Shaping a nanobody against a Pseudomonas putida tail assembly chaperone

The surface this nanobody covers, on a tail assembly chaperone from Pseudomonas putida, is mostly the side of a helix. Small hydrophobic side chains line much of it, followed by an acidic, polar patch and a neighbouring loop. Every structure and binding effect here is a computed estimate, and none has been measured.

The target: MRYFKEPETGQIFAYEDETEDSVILPQLVLLTQAEVDDLLSKKHRDEQMGREAVWVAAEMAVVADQLLMHEDGDDMAVTTPEAWKDYRKALRRWVEGAEFFPNQEHRPVRPV

The starting nanobody: EVQLQASGGGLVQAGGSLRLSCAASGSIVIPYGMAWYRQSPGKERELVAKSLYVKTKYADSVKGRFTISNDAAKNTVDLQMNSLKPEDTAVYYCNAIVYYEDDGEVRRADVWGQGTQVTVSS

Predicted complex (target, then binder):
């Protein structure tokens, strides 16, 4: 995969290595390996953060369900309302800047 | 987008055992709950076993005989049915509560599988 930048717009174009050079617009400037590494590292980081945000949203829905069951006296509720509220606080803090974020092995853990 | 497939039904003599399996497919972000229901002819569908997070609940008629569990090797939620009785004859359905991603949003699904027939002869 080769990456090029349109110098006037900054738009990035990606071509398979097998792509004929005649197909590539002549004004595009090939990125250096350092620039490609930086681009891909940022893309990977953004994907990790998006994955964690989706996971947090799903866990927030579980917390909401459990807190409602506690309020209703449903026998399928587990632990305590306080434990679920503490978990919800931890989920809110699971964002960029948190220790070990976005490592999945260090995600907040549901109360037991 | 999320689908369930129940399997493992069949014909068995009274006192025998069967193991049902429920497999999920699709883009699941997190699982939350699984349940087994059954329906005999002329009766309403009844809960047999439910697992929600770490809590399990069984119908009184199956307590001590049936066990709901996860099978990590097969990625299934199973129902082990022991000491089967003719009154356990029914179509068994699995149900799941999952959170999945659809177009960037997290959604809750209460998903049902197709049933599997269990017949217990005397």
């Amino acid at each position: 995969m080769r990456y090029f930048k349109e110098p006037e717009t900054g738009q990035i174009f990606a071509y398979e290595d097998e792509t004929e050079d005649s197909v590539i617009l002549p004004q595009l400037v090939l990125l250096t390996q350092a620039e490609v590494d930086d681009l891909l590292s940022k893309k990977h980081r953004d994907e990790q953060m998006g994955r964690e945000a989706v996971w947090v949203a799903a866990e927030m829905a579980v917390v909401a369900d459990q807190l409602l069951m506690h309020e209703d006296g449903d026998d399928m509720a587990v632990t305590t309302p306080e434990a679920w509220k503490d978990y919800r606080k931890a989920l809110r803090r699971w964002v960029e800047g948190a220790e070990f974020f976005p490592n999945q092995e260090h995600r907040p853990v549901r109360p037991v | 987008e999320v689908q369930l497939q129940a399997s493992g039904g069949g014909l068995v003599q009274a006192g025998g055992s069967l193991r049902l399996s429920c497999a999920a497919s699709g883009s699941i972000v997190i699982p939350y709950g699984m349940a087994w229901y059954r329906q005999s002819p002329g009766k309403e569908r009844e809960l047999v076993a439910k697992s929600l997070y770490v809590k399990t609940k069984y119908a009184d008629s199956v307590k001590g005989r049936f066990t709901i569990s996860n099978d990590a090797a097969k990625n299934t939620v199973d129902l082990q049915m022991n000491s089967l009785k003719p009154e356990d004859t029914a179509v068994y359905y699995c149900n799941a509560i999952v959170y999945y991603e659809d177009d960037g949003e997290v959604r809750r699904a209460d998903v049902w599988g197709q049933g599997t027939q269990v017949t217990v002869s005397s």

Numbering runs sequentially along each chain, without an antibody scheme. At the start, the binder's CDR1 and CDR3 loops lie against the target helix from V54 to Q66, while CDR2 reaches toward the target's M76, V78 and W84. Every replacement is in the binder, and each variant is compared with the running best.

Can you tell me whether V29A with Y32D improves or worsens binding? The prediction is that it worsens it greatly. In CDR1, V29 rests on the target's V54, while Y32 covers the target's V62 and hydrogen-bonds to its D65 and Q66. The variant cannot be placed reliably. Aspartate beside D65 may be repelled, but either replacement could be responsible.

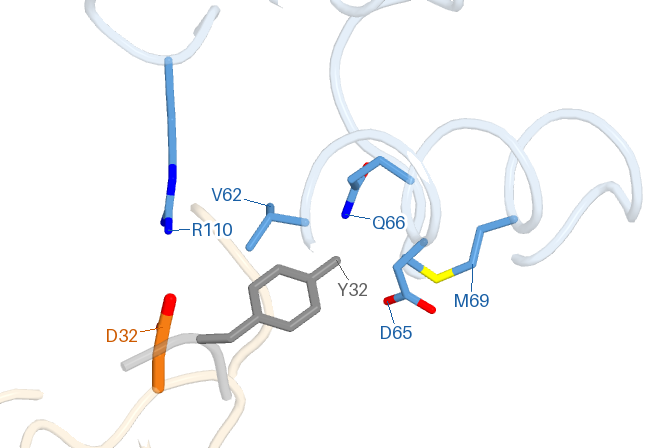
Y32D laid onto the earlier pose near target V62, D65 and Q66, with the old side chain gray, the new one orange and target residues blue. Only one of the repeated predictions is pictured each time, with dashes for its possible hydrogen bonds; only those that persist from model to model count as bonds in the text.

Does G33R favour binding or disfavour it? It favours it in the model, and becomes the running best. Neither residue at this CDR1 position holds a steady target contact, and the binder even loses contacts with the target's E59, Q66 and M69. The contacts don't explain the gain.

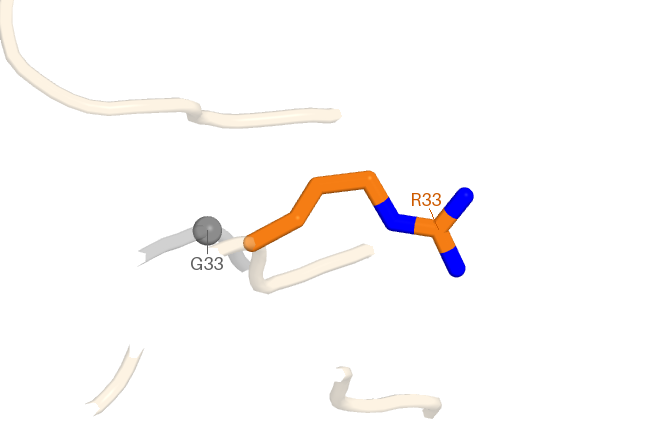
G33R, with no target residue close enough to draw.

Would Y32K tighten or loosen the grip? It is predicted to loosen it sharply, leaving no dependable pose. Lysine might seem a natural partner for the target's D65, but a flexible, charged chain is probably a poor substitute for the ring covering the target's V62.

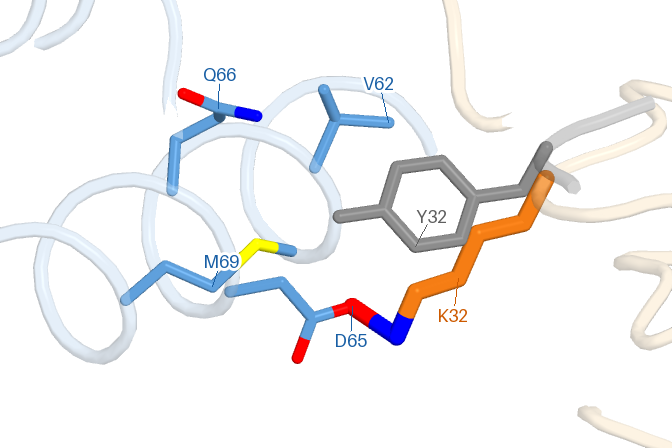
Y32K beside target V62, D65, Q66 and M69.

Is K50R with Y99I affinity-enhancing, affinity-reducing or neutral? Strongly affinity-reducing, by prediction. K50 in CDR2 lies against the target's M76, and Y99 in CDR3 spans its A58, A61 and V62. The model finds no convincing pose afterwards. Branched isoleucine may cover that shallow patch less well than a ring, though the arginine could also be at fault.

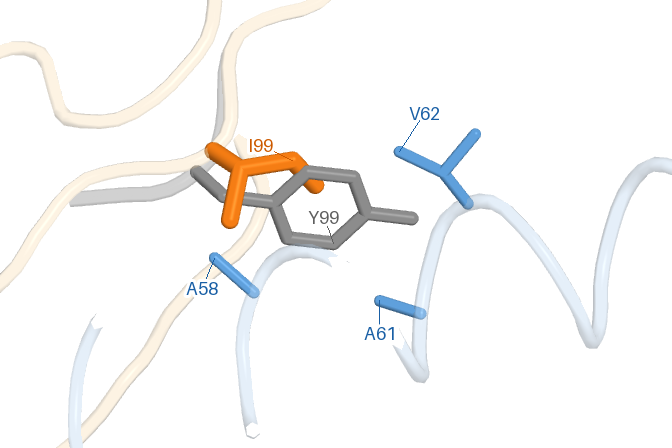
Y99I beside target A58, A61 and V62.

What happens to binding in the V106F variant? Predicted binding goes far down. Valine at this CDR3 position touches the target's V54, A57 and A58. Phenylalanine keeps the alanines but loses V54, and the binder's V29 comes away from A58. The larger side chain may prop the loops off the helix.

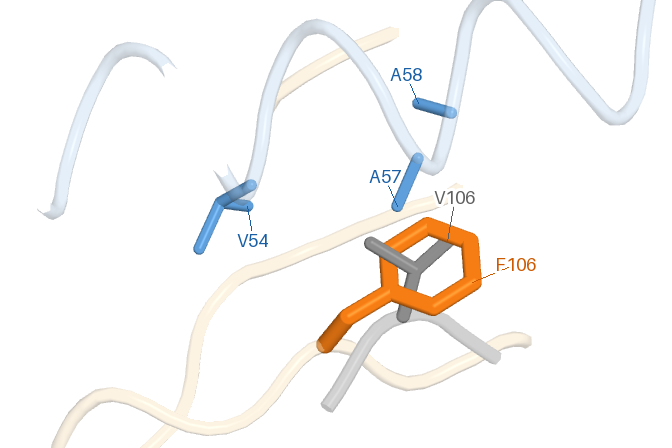
V106F beside target V54, A57 and A58.

Should Y32F be considered a gain-of-binding variant? No, it is predicted to lose heavily, and its placement becomes uncertain. Only the hydroxyl is removed, which suggests that the hydrogen bond to the target's D65 matters in the current arrangement.

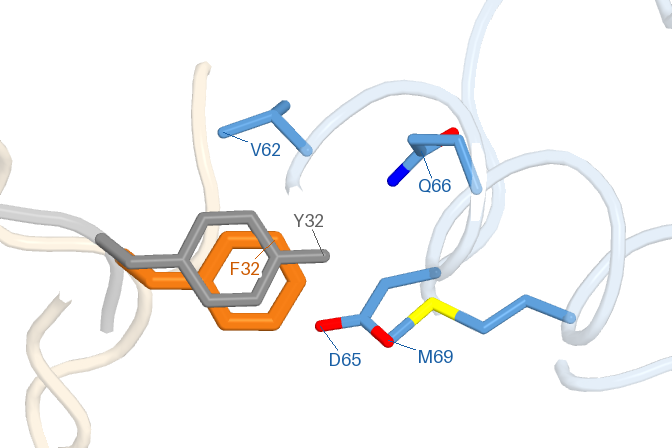
Y32F beside target V62, D65, Q66 and M69.

Does I28N with V54P improve or worsen binding? It improves predicted binding, and both replacements are carried forward. I28 in CDR1 has no steady contact, whereas asparagine hydrogen-bonds to the backbone of the target's G50 and leans on its R51 and V54. In CDR2, the binder's new P54 keeps the contact with target V78, perhaps while stiffening the loop.

The pose also shifts. The binder's I30 gains the target's V54 and W55 as V29 leaves the helix. Y32 gains the target's A61 and stops lying against D65, though their hydrogen bond remains. Neither replacement can be credited alone.

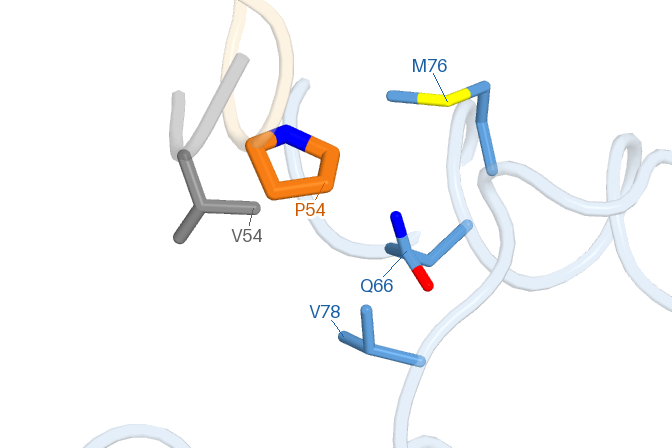
V54P near target Q66, M76 and V78, with the old binder laid onto the new pose.

Does P54A with Y100L favour binding or disfavour it? The model disfavours it strongly and cannot settle on a pose. The binder's P54 sits against the target's V78, while Y100 in CDR3 only grazes the target's V54. Both rings might support the shapes of their loops, but their effects can't be separated.

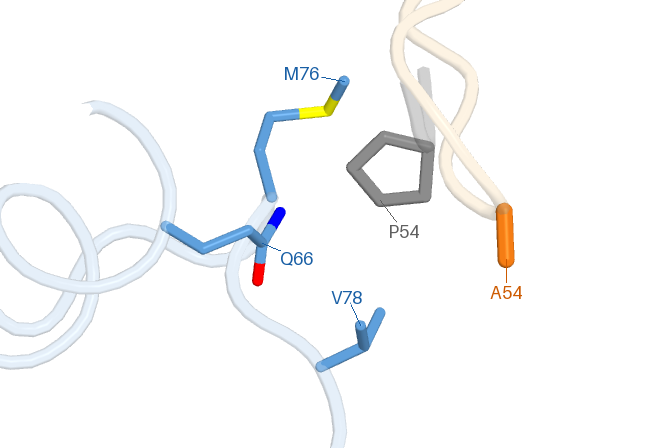
P54A beside target Q66, M76 and V78.

Would Y32L with Y100V tighten or loosen the grip? It is expected to loosen it severely, with no trustworthy pose. Leucine offers neither Y32's flat ring over the target's A61 and V62 nor its hydrogen bond to D65. Since Y100 changes too, the cause stays uncertain.

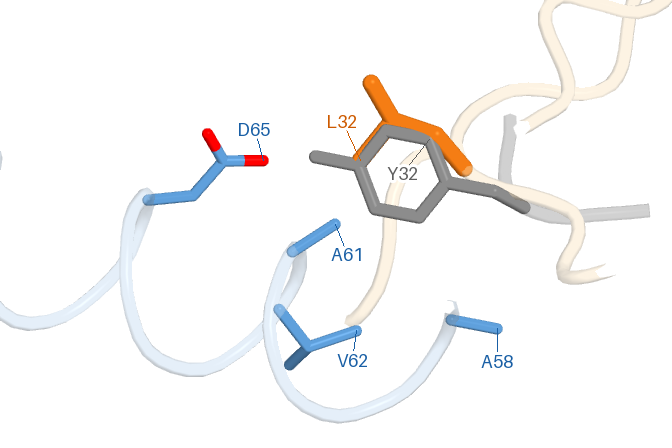
Y32L laid onto the earlier pose near target A58, A61, V62 and D65.

How should Y32F with Y99F be categorised for affinity? As affinity-enhancing in the model, making it the running best. Both rings keep their places, F32 on the target's A61 and V62, and F99 on its A57, A58 and A61. The hydrogen bond from position 32 to target D65 goes, but the binder's R33 now forms a salt bridge with that aspartate. The binder's L52 also gains target M76, and the backbone of Y53 hydrogen-bonds to target Q66.

Y32F alone fares badly in the earlier pose. Here, arginine taking over D65 may make the hydroxyl dispensable, although Y99F could contribute as well. The same replacement can behave differently once its surroundings change.

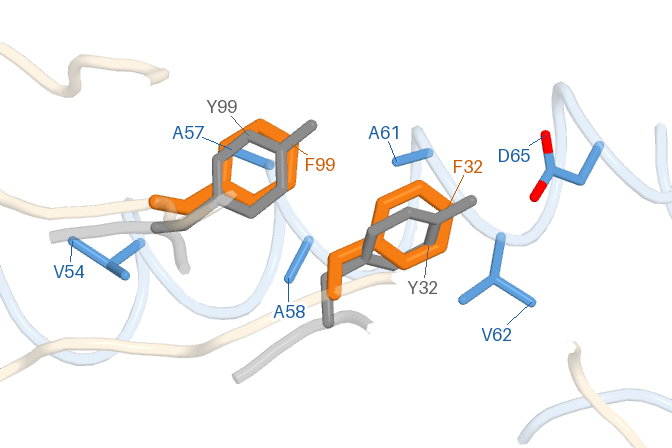
Y99F and Y32F beside target A57, A58, A61, V62 and D65.

What happens to binding with E101G and E105K? Predicted binding stays about level, so neither is kept. In CDR3, E101 brushes the target's G50 and V54, and glycine brushes only V54. Position 105 has no steady contact with either charge. The binder's Y53 loses its backbone bond to target Q66, at no evident net cost.

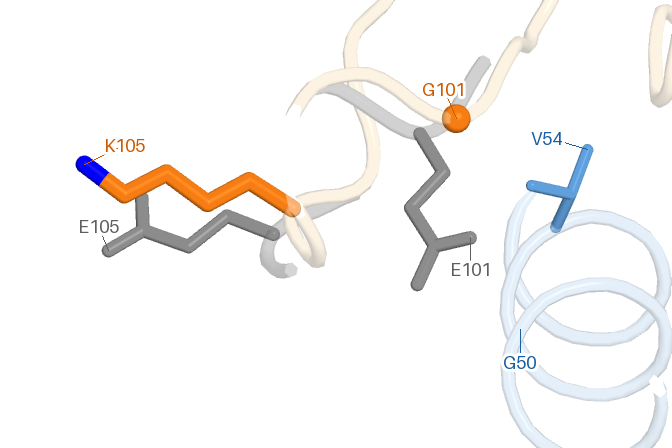
E101G and E105K, with target G50 and V54.

Should F32M count as a gain-of-binding variant? No, it loses predicted binding, though less drastically than earlier losses at this position. Methionine still meets the target's A61 and V62, and the binder's K55 gains a hydrogen bond to the backbone of target D75. A rigid ring probably fits this surface better than a flexible chain touching the same residues.

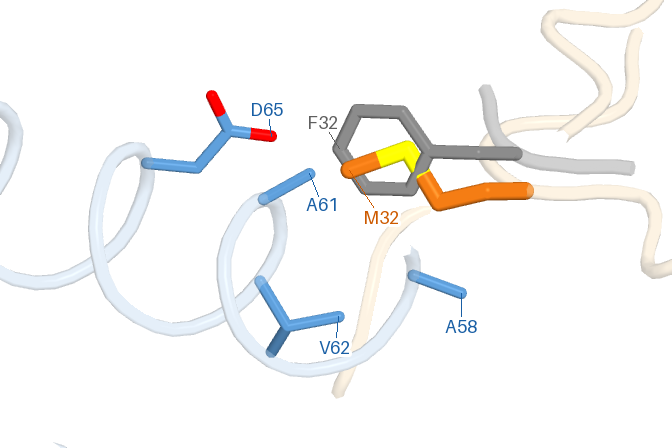
F32M beside target A58, A61, V62 and D65.

Can you tell whether M34A improves or worsens binding? Neither; it looks neutral in the model and is set aside. This CDR1 position has no steady target contact before or after. An added contact between the binder's Y53 and target Q66 brings no clear benefit.

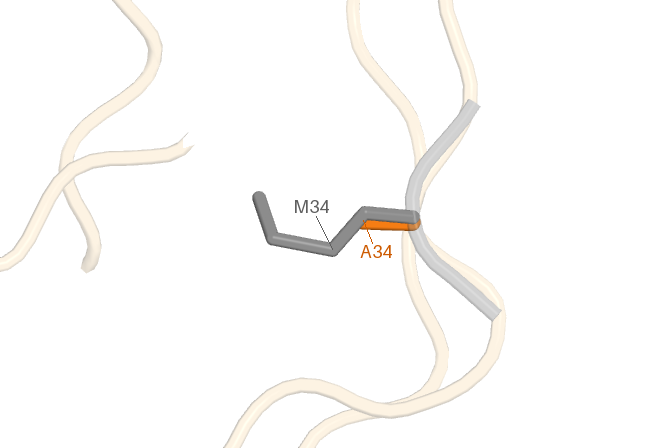
M34A, with no target residue close enough to draw.

Does E101G alone favour binding or disfavour it? Neither, the prediction suggests, so the glutamate stays. Glycine again gives up the faint touch on target G50 and retains the one on V54, consistent with this side chain contributing little.

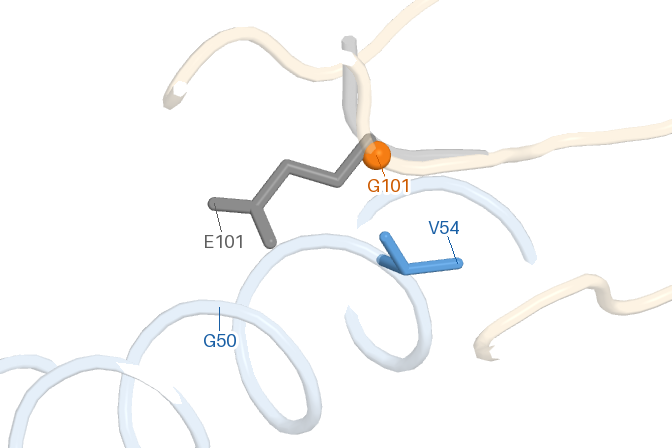
E101G near target G50 and V54.

Would F99L tighten or loosen the grip? It is predicted to loosen it greatly, and the pose becomes unreliable. F99 covers the target's A57, A58 and A61. Leucine is hydrophobic too, so shape is the likely problem: alanines leave a low surface that suits a broad, flat ring.

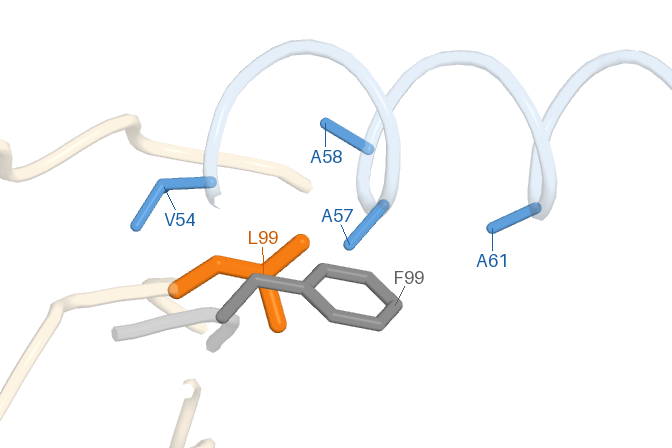
F99L beside target V54, A57, A58 and A61.

Is V29I with M34A affinity-enhancing, affinity-reducing or neutral? Roughly neutral, as computed, and it is not kept. In this pose neither CDR1 position has a steady target contact, with either side chain. The binder's K57 loses target M76 without an apparent overall penalty.

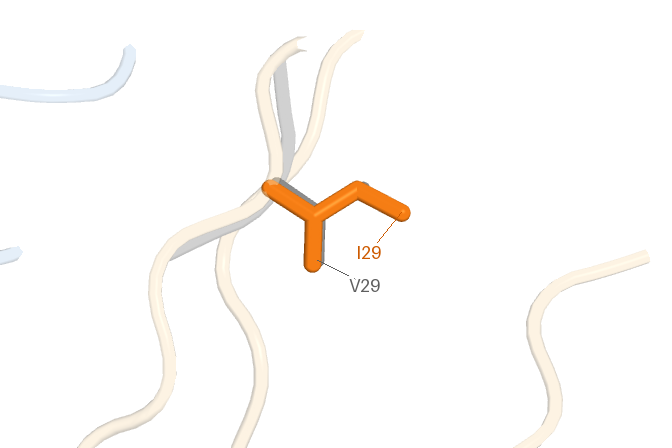
V29I, with no target residue close enough to draw.

The best design overall carries I28N, Y32F, G33R, V54P and Y99F. Its predicted binding is far better than the start's, and its interface is modelled with confidence.

Its sequence: EVQLQASGGGLVQAGGSLRLSCAASGSNVIPFRMAWYRQSPGKERELVAKSLYPKTKYADSVKGRFTISNDAAKNTVDLQMNSLKPEDTAVYYCNAIVFYEDDGEVRRADVWGQGTQVTVSS

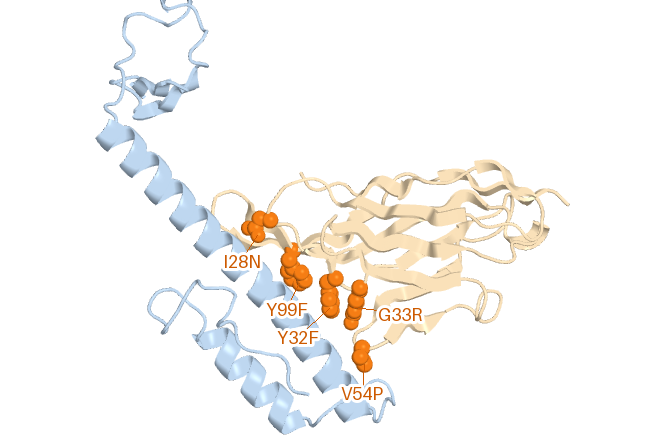
The final complex, with the target pale blue, the binder pale orange and side chains that differ from the start as orange spheres.

What does this target want? The predictions favour aromatic rings at binder positions 32 and 99, covering the target's A57, A58, A61 and V62. They also favour a partner for the target's D65, supplied here by R33. Toward the start of the helix, the binder's N28 offers a hydrogen bond to the backbone of target G50, while I30 and a compact V106 flank target V54.

In CDR2, the favoured design gathers L52, P54, K55 and K57 around the target's M76, and sets Y53 against its V62, W84 and R110, although none of these is tested alone. Binder positions 34, 101 and 105 appear tolerant, as does 29 after the pose shift.

The predictions argue against charged or non-aromatic side chains at 32, aliphatic ones at 99 and a bulky ring at 106. They also suggest caution about replacing Y100, or removing the hydroxyl at 32 unless another residue can attend to the target's D65.